# Designing a minibinder for an antirepressor C-terminal domain protein

The target is an antirepressor protein C-terminal domain-containing protein from Alphaproteobacteria.

Target sequence: MTTLHALGINPSDLMNAQQDLILMLKGNSCAWKVPRGWRTKRPGKDFQPRTGESLIRQQLASVHFGKGSPRLVLTSAGEEMATAIEAARRSRKGRAA

Starting binder: SEEEEDLIRNVYILLDGSEYLPKIRELVRMLREGILSAEEVAERAYRLYLERSEEIEREENDN

Computed backbone of the complex, before any changes:
């Protein structure tokens, strides 16, 4: 198990789409592989293939095989990053400057 | 088996592209012949997926 600290990645190192996908994965548990990339169900949203690929390369998400299409799922480090993103976004709202 | 067919379907979905068909067919053959386990096939498919992504990123950066 790799911790977020060991990876040395901060929320500011991620593009907005990557942050959005991480938060959607936390809320949806997974995203499904579709022709246009990765799709969540609640709410339904499609993310570009390279957004998911970037999370995989950074070890923030991984692909699980099973029934239906492959699923993109947060790793332990990805779960920690979701928490950090939420905290960072809360801090920015409080400093709306 | 159903588990093998599910894995095969997932591999085809993950590696959606004609350029991978020969490699996917080889992985499927090895799985069905018992040369590779389901886990080994999944790992190889995953690596191919990441290699494709690197190639696409380099091409976009070069342009």
């Amino acid at each position: 198990m790799t911790t977020l600290h060991a990876l040395g990645i901060n929320p500011s190192d991620l593009m907005n789409a990557q942050q959005d996908l991480i938060l959607m994965l936390k809320g949806n548990s997974c995203a499904w592989k579709v022709p246009r990339g990765w799709r969540t169900k609640r709410p339904g949203k499609d993310f570009q293939p390279r957004t998911g690929e970037s999370l995989i390369r950074q070890q923030l998400a991984s692909v699980h095989f099973g029934k239906g299409s492959p699923r993109l799922v947060l790793t332990s480090a990805g779960e920690e990053m979701a928490t950090a993103i939420e905290a960072a976004r809360r801090s920015r709202k409080g400093r709306a400057a | 088996s159903e588990e093998e067919e599910d894995l095969i379907r997932n591999v085809y979905i993950l590696l959606d592209g004609s350029e991978y068909l020969p490699k996917i067919r080889e992985l499927v053959r090895m799985l069905r012949e018992g040369i590779l386990s389901a886990e080994e096939v999944a790992e190889r498919a995953y690596r191919l997926y990441l290699e494709r992504s690197e190639e696409i990123e380099r091409e976009e950066n070069d342009n």

All structures and outcomes below are computed predictions, with no experimental measurement behind them.

## Around the target's Phe65 and Pro70

Problem 1. Binder Leu14 and Ala42 rest on target Phe65, Leu50 meets target Ile56 and Arg57, and Ser53 hydrogen-bonds to target Glu53. What do L14I, A42I, L50I and S53Q do together?

Solution. Predicted affinity decreases, and no reliable binding pose emerges. Isoleucine branches close to the backbone, which may suit these helical sites poorly.

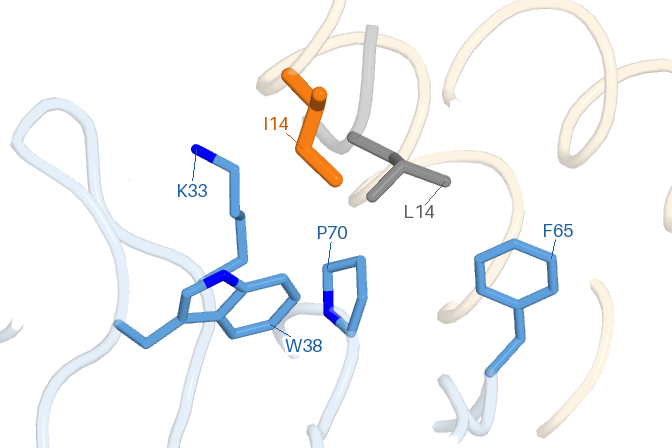
L14I superimposed near target Lys33, Trp38, Phe65 and Pro70, with the old side chain gray, the new one orange and target residues blue. These views use one predicted model apiece and draw its polar contacts as dashes; the description keeps to bonds found in a majority of the models.

Problem 2. Binder Ile13 touches target Lys33, Ser69 and Pro70, Tyr46 covers target Ile56 and Val63, and Glu54 forms a salt bridge with target Arg57. How does the starting design respond to I13Q, Y46W and E54Y?

Solution. The modelled interface deteriorates, leaving the binder's placement uncertain. Losing the charge pair or crowding position 46 could be responsible.

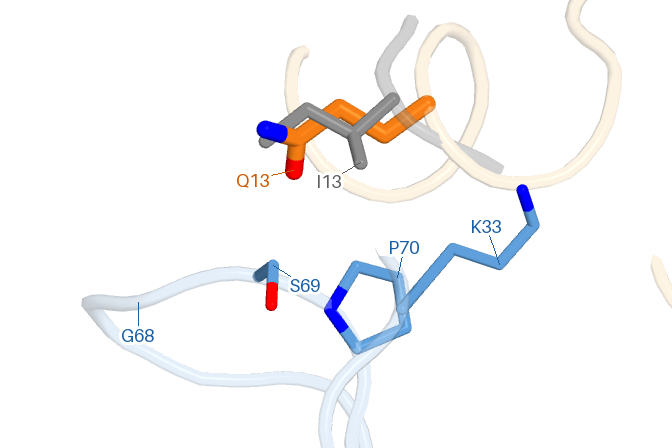
I13Q beside target Lys33, Ser69 and Pro70.

Problem 3. Binder Glu60 pairs with target Arg50. What if E60I joins I13L and E54A, which alter the contacts with target Pro70 and Arg57?

Solution. This step is expected to reduce affinity and yields no dependable pose. Two acids that paired with arginines disappear at once, a plausible cost. The starting sequence remains the working design.

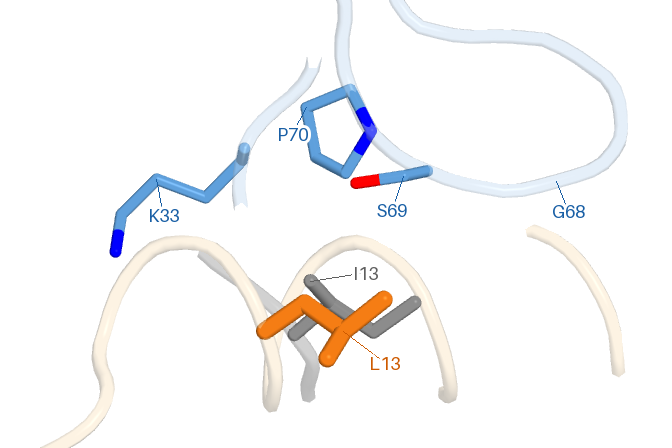
I13L beside target Lys33, Ser69 and Pro70.

## Along the binder's third helix

Problem 4. Binder Leu31, Val41 and Glu57 make no lasting contact with the target. What follows from L31V, V41T and E57A?

Solution. Predicted affinity increases greatly, and this becomes the working design. Binder Thr41, Val11 and Ala45 now lie against target Phe65, while Ala57 grazes target Arg50. Binder Glu54 loses its packing on target Arg57 but keeps the salt bridge. Closer seating around the aromatic ring may explain the gain, though no single mutation can be credited.

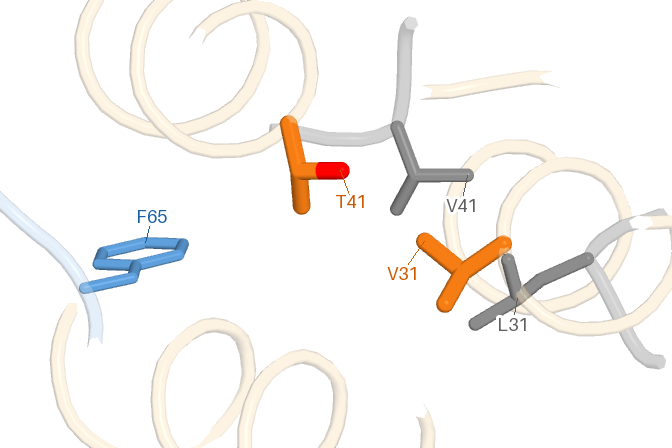
V41T and L31V, shown with target Phe65.

Problem 5. Binder Leu7 and Thr41 touch target Phe65, Glu54 pairs with target Arg57, and Tyr49 lies against target Lys33, Trp38 and Glu53, hydrogen-bonding to the tryptophan. How do L7I, T41I, Y49I and E54Y fare?

Solution. They are predicted to destabilize the complex severely, with no settled pose. Isoleucine offers neither tyrosine's ring nor its hydroxyl, and the salt bridge is sacrificed too.

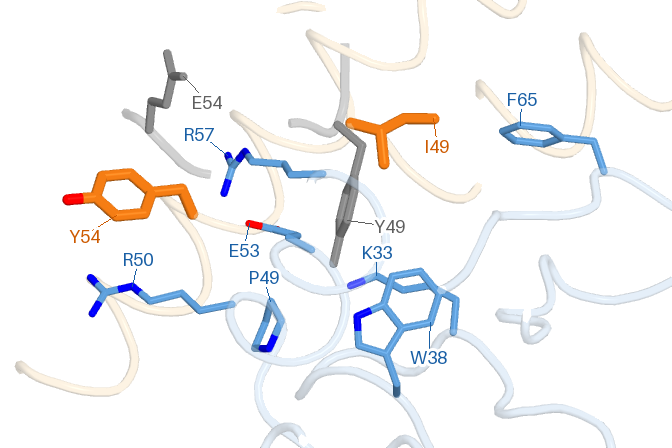
Y49I and E54Y with target residues including Trp38, Glu53 and Arg57.

Problem 6. Binder Ser37 has no steady partner, Ala42 touches target Phe65, Tyr46 covers target Ile56 and Val63, and Glu54 pairs with target Arg57. What is the effect of S37T, A42G, Y46T and E54D?

Solution. The modelled interface improves, and all four mutations are carried forward. Binder Asp54 retains the salt bridge, Gly42 and Thr46 only brush the former partners, and Thr37 stays clear. Smaller side chains may let the helix settle more comfortably.

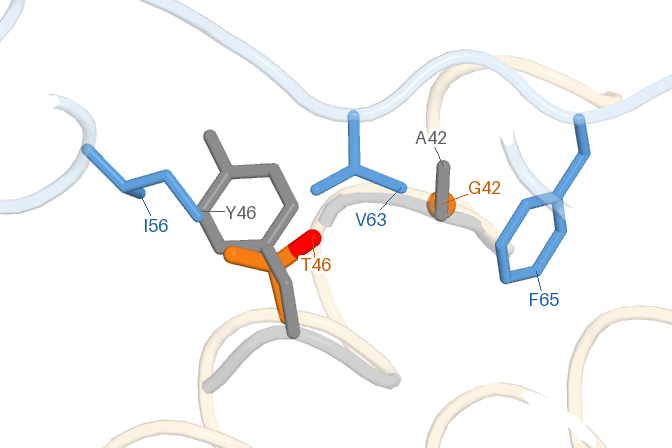
Y46T and A42G near target Ile56, Val63 and Phe65.

Problem 7. Binder Leu7 rests on target Phe65, Gly42 grazes it, and Thr46 skims target Ile56 and Val63. What happens with L7I, G42M and T46F?

Solution. Predicted affinity is much lower, and the binder cannot be placed with confidence. Added bulk may crowd this face, although the earlier design accommodated Tyr46, and L7I could also contribute.

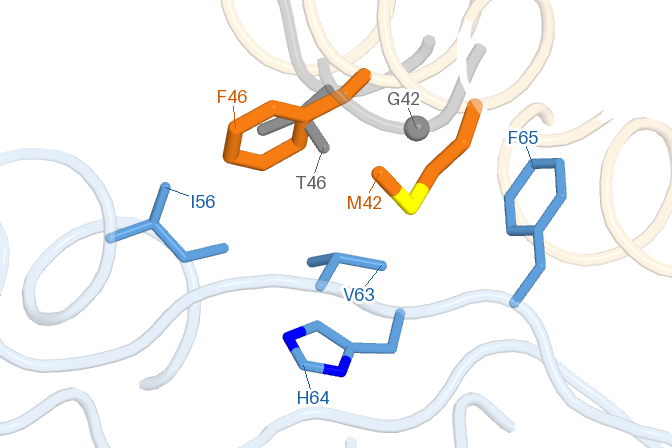
T46F and G42M near target Ile56, Val63, His64 and Phe65.

## The target's Lys67 loop and Arg57 helix

Problem 8. Binder Asp6 touches target Lys67, and Leu14 meets target Lys33, Trp38 and Phe65. Binder Leu50 lies against target Glu53, Ile56 and Arg57, with a backbone hydrogen bond to the arginine. What do D6E, L14I and L50P do?

Solution. The modelled interface deteriorates sharply and loses any defined pose. Proline lacks a backbone amide hydrogen and probably distorts the helix at this contact.

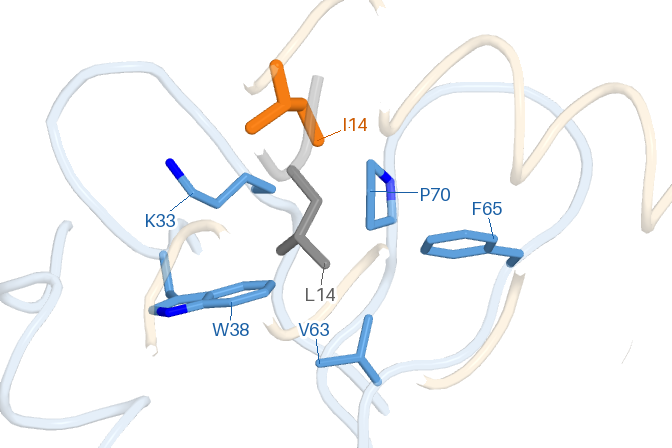
L14I superimposed near target Lys33, Trp38, Val63, Phe65 and Pro70.

Problem 9. Binder Leu7 contacts target Phe65, and Arg9 just reaches target Gly68. What if L7R and R9N accompany L50P, at the site facing target Ile56 and Arg57?

Solution. A large loss of affinity is predicted, with no trustworthy pose. Proline is again suspect, but arginine at position 7 also brings charge to a nonpolar contact.

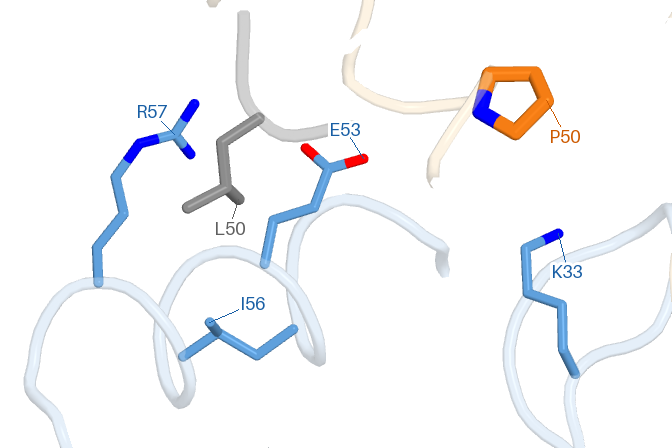
L50P superimposed near target Lys33, Glu53, Ile56 and Arg57.

Problem 10. Binder Ala45 touches target Phe65 and Asp54 pairs with target Arg57. Binder Tyr49 spans target Lys33, Trp38, Glu53 and Ile56, hydrogen-bonding to Trp38 and Glu53. How do A45Y, Y49L and D54A compare with the working design?

Solution. They are expected to reduce affinity greatly, and the docking becomes unreliable. The new side chains cannot supply those hydrogen bonds or the salt bridge, and a ring at position 45 may not fit.

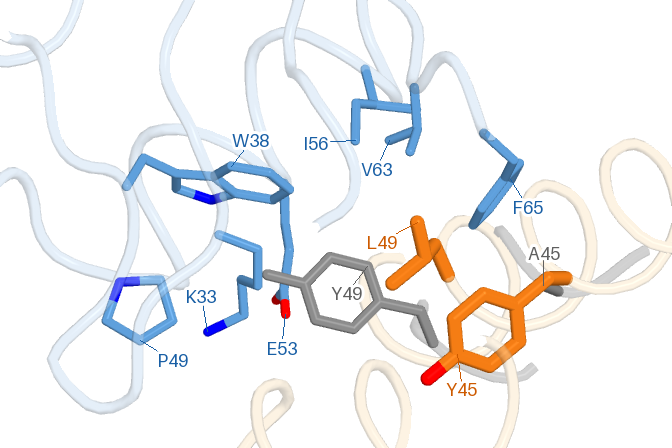
Y49L and A45Y with target residues including Trp38, Glu53, Ile56 and Phe65.

Problem 11. Binder Asp16 and Pro22 have no regular target partners, while Ser53 hydrogen-bonds to target Glu53. What comes of D16P, P22A and S53G?

Solution. Predicted affinity is higher, making this the working design. None of the new residues holds a steady contact, and binder Tyr49 also loses its hydrogen bond to target Glu53. The contacts do not explain the gain; proline stiffening the binder's loop is one possibility.

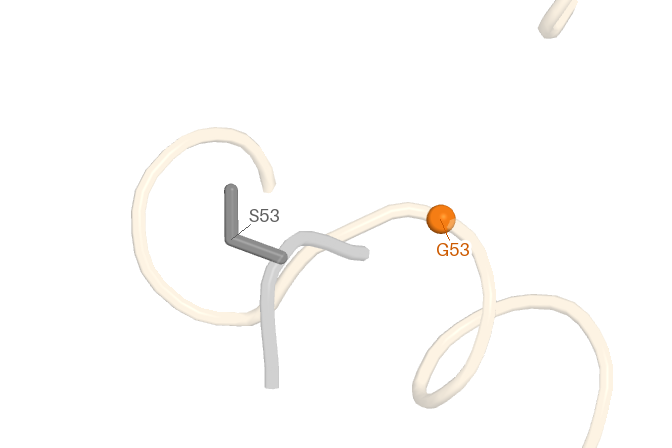
S53G with the old binder superimposed on the new pose, and no target residue near enough to draw.

Problem 12. Binder Asp6 and Arg52 form salt bridges with target Lys67 and Glu53, respectively. Binder Asn10 touches target Phe65 and Pro70 and hydrogen-bonds to the backbone of Gly66 and Gly68. What do D6L, N10V and R52Y bring?

Solution. Predicted affinity decreases steeply, and no convincing pose remains. Both charge pairs go, and valine cannot replace asparagine's amide, which seems well matched to the exposed backbone of this glycine-rich loop.

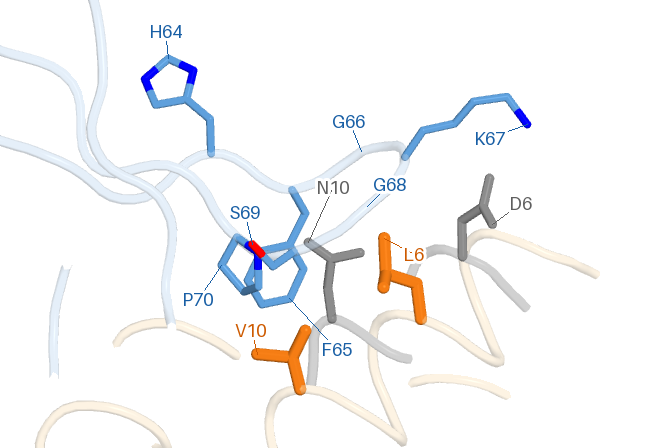
N10V and D6L superimposed along the target loop from His64 to Pro70.

## The binder's first helix, Tyr49 and Leu50

Problem 13. Binder Val11 rests on target Phe65, whereas Glu4, Glu40 and Arg47 make no persistent contact. What results from E4I, V11I, E40Q and R47A?

Solution. The step is predicted to stabilize the complex, and its mutations join the working design. Binder Ile11 only grazes target Phe65, Thr41 and Ala45 stop packing on it, and Asp6 gains contact with target Gly66. The other new residues stay off the interface, and the contacts offer no clear explanation.

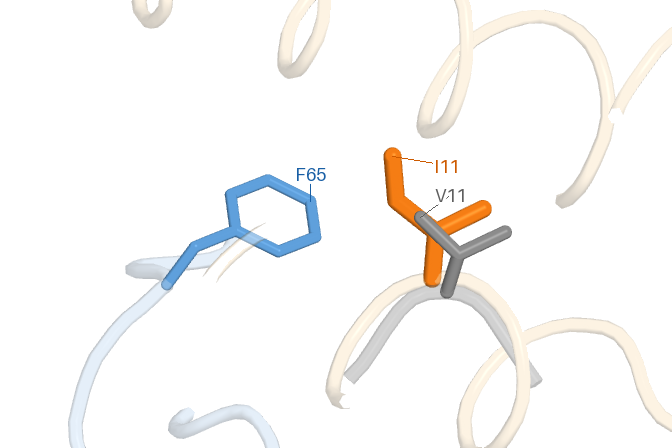
V11I beside target Phe65.

Problem 14. Binder Asp6 touches target Gly66 and Lys67, Ile11 skims target Phe65, and Tyr49 packs around and hydrogen-bonds to target Trp38. What is the outcome of D6E, I11E and Y49S?

Solution. The modelled interface deteriorates markedly, with the pose left unresolved. Serine keeps a hydroxyl but lacks tyrosine's reach, and Glu11 puts charge near target Phe65.

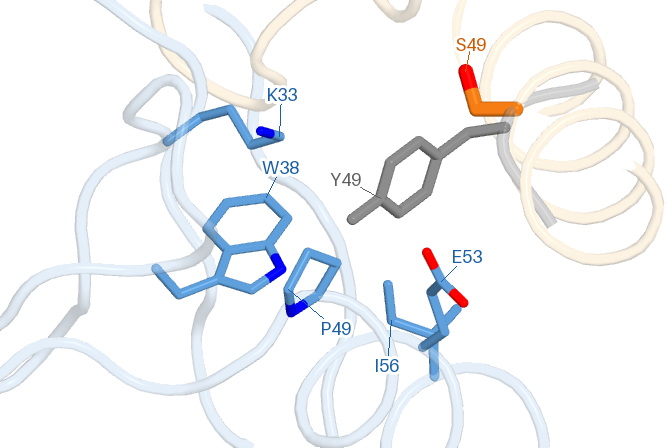
Y49S superimposed near target Lys33, Trp38, Pro49, Glu53 and Ile56.

Problem 15. Binder Ile13 touches target Ser69 and Pro70, Tyr49 and Leu50 share target Glu53 and Ile56, and Ala57 brushes target Arg50. What do I13V, Y49K, L50F and A57L do?

Solution. Predicted affinity is far lower, without a credible pose. Lysine might pair with target Glu53, but it probably cannot replace the ring's broad packing, especially with its neighbor also changed.

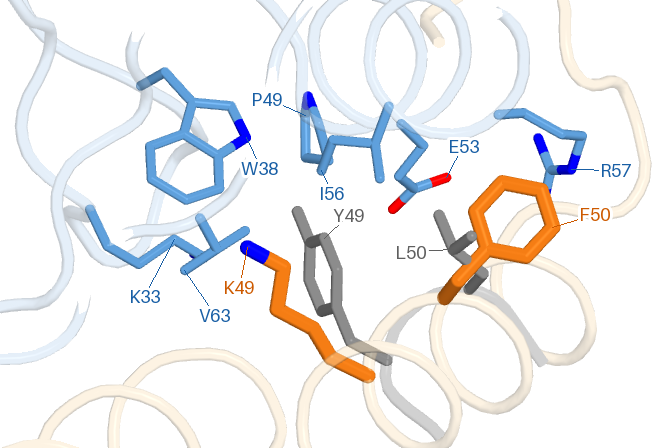
Y49K and L50F superimposed near target residues including Trp38, Glu53, Ile56 and Arg57.

Problem 16. Binder Asp6 meets target Gly66 and Lys67, Ile13 meets target Ser69 and Pro70, and Ala45 lightly touches target Phe65. How do D6A, I13M and A45R affect the complex?

Solution. They are predicted to destabilize it strongly, and its arrangement becomes uncertain. Arginine may be too large for position 45, as tyrosine may have been, while the acid near target Lys67 is lost.

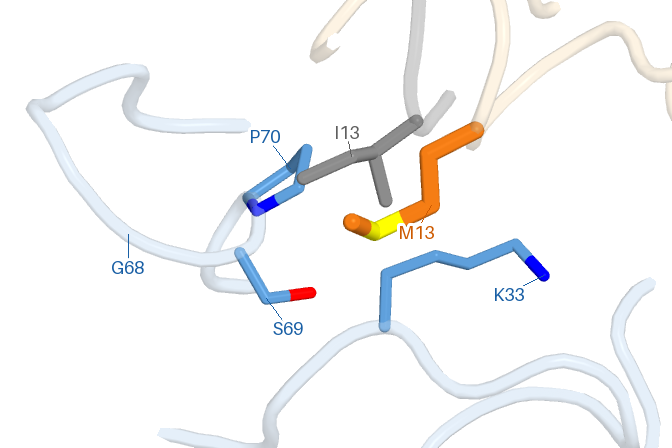
I13M beside target Lys33, Ser69 and Pro70.

Problem 17. Binder Asp6 adjoins target Lys67, Leu50 sits against target Glu53, Ile56 and Arg57, and Ala57 grazes target Arg50. What follows from D6L, L50Y and A57Q?

Solution. This combination is expected to reduce affinity substantially and gives no firm pose. Tyrosine may overfill leucine's place on the target helix, though its effect is not isolated.

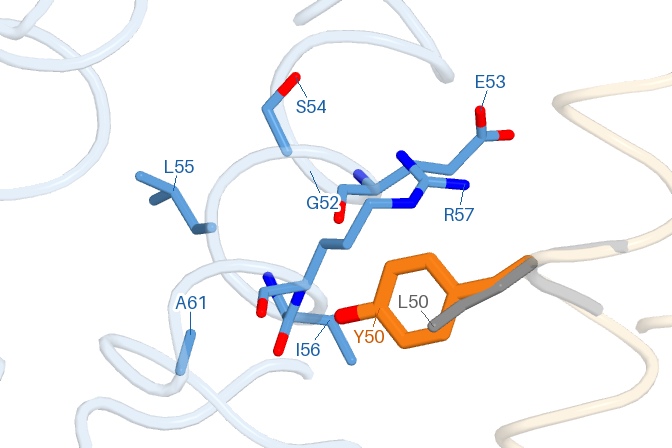
L50Y superimposed near target residues including Glu53, Ile56 and Arg57.

Problem 18. Binder Asp6, Ile13 and Gly42 contact the target loop at Gly66 and Lys67, Ser69 and Pro70, and Phe65, respectively. Binder Leu50 has a backbone hydrogen bond to target Arg57. What do D6R, I13A, G42N and L50M change?

Solution. Predicted affinity decreases greatly. Binder Arg6, Arg9 and Asn42 gain hydrogen bonds to the target backbone at Gly66, Lys67 and Val63, respectively, and Ala13 still touches target Pro70. However, binder Asn10 loses its bond to target Gly68, Leu14 leaves target Phe65, and Met50 keeps the packing but not the backbone bond. The new bonds apparently fail to compensate.

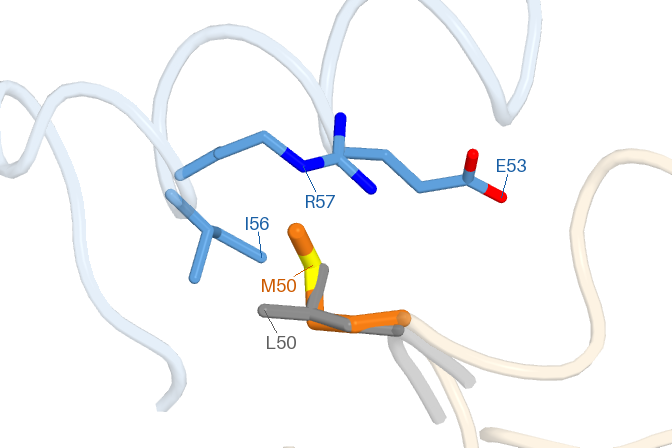
L50M beside target Glu53, Ile56 and Arg57.

Problem 19. Binder Leu7 rests on target Phe65, Gly53 skims target Arg50 and Glu53, and Tyr49 contacts target Lys33, Trp38, Glu53 and Ile56, hydrogen-bonding to Trp38. How do L7A, Y49W and G53H fare?

Solution. Predicted affinity is much lower. Binder Trp49 reaches target Pro49 but loses target Lys33 and the hydrogen bond, while His53 packs against target Glu53. Binder Ala7 scarcely reaches target Phe65, although Thr41 and Ala45 regain it. Tyrosine's hydroxyl and leucine's reach may matter more than these added contacts.

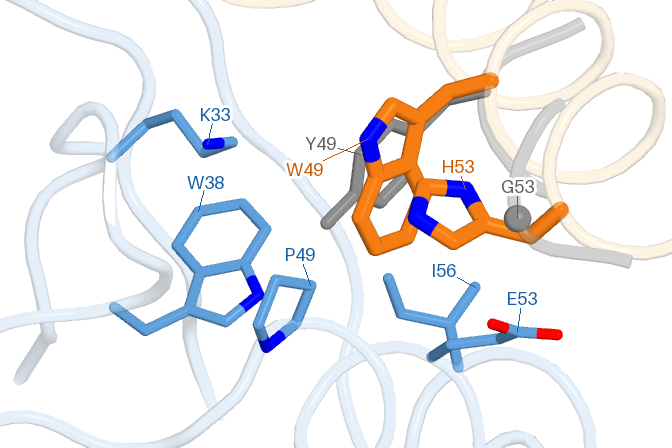
Y49W and G53H near target Lys33, Trp38, Pro49, Glu53 and Ile56.

## What this target wants from a binder

The best design comes from step 13 and carries the mutations of steps 4, 6, 11 and 13. Its interface is confidently modelled, and its predicted affinity is far higher than that of the start.

Final binder: SEEIEDLIRNIYILLPGSEYLAKIRELVRMVREGILTAEQTGERATALYLERGDEIAREENDN

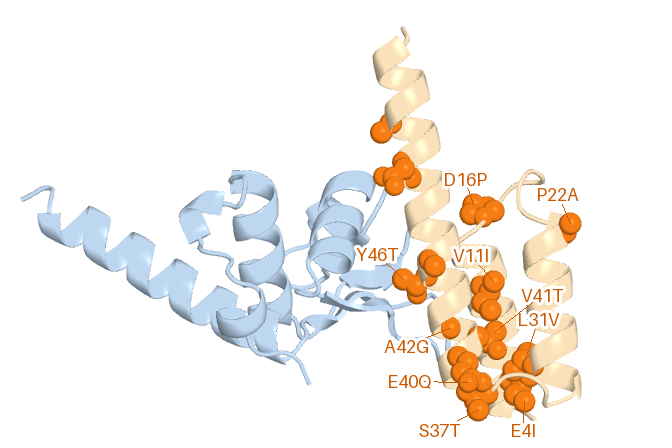
The final complex, with the target pale blue, the binder pale orange and side chains that differ from the start as orange spheres.

Because mutations came in groups, each positional preference is an inference. On the binder's first helix, the predictions favor Leu7 and Leu14 against target Phe65, Ile13 against target Ser69 and Pro70, and Asp6 beside target Lys67. Binder Asn10 supplies an amide for the target backbone at Gly66 and Gly68.

On the third helix, they favor Tyr49, whose ring packs broadly and whose hydroxyl can bond to target Trp38. They also favor Leu50 against target Ile56 and Arg57, and an acid at binder position 54 to pair with that arginine.

The predictions favor small side chains at binder positions 42, 45, 46, 53 and 57. They argue against added bulk there, charge at positions 7 and 11, proline at position 50, and trading the established hydrogen bonds to the target's loop, Trp38 and Arg57 for new contacts elsewhere.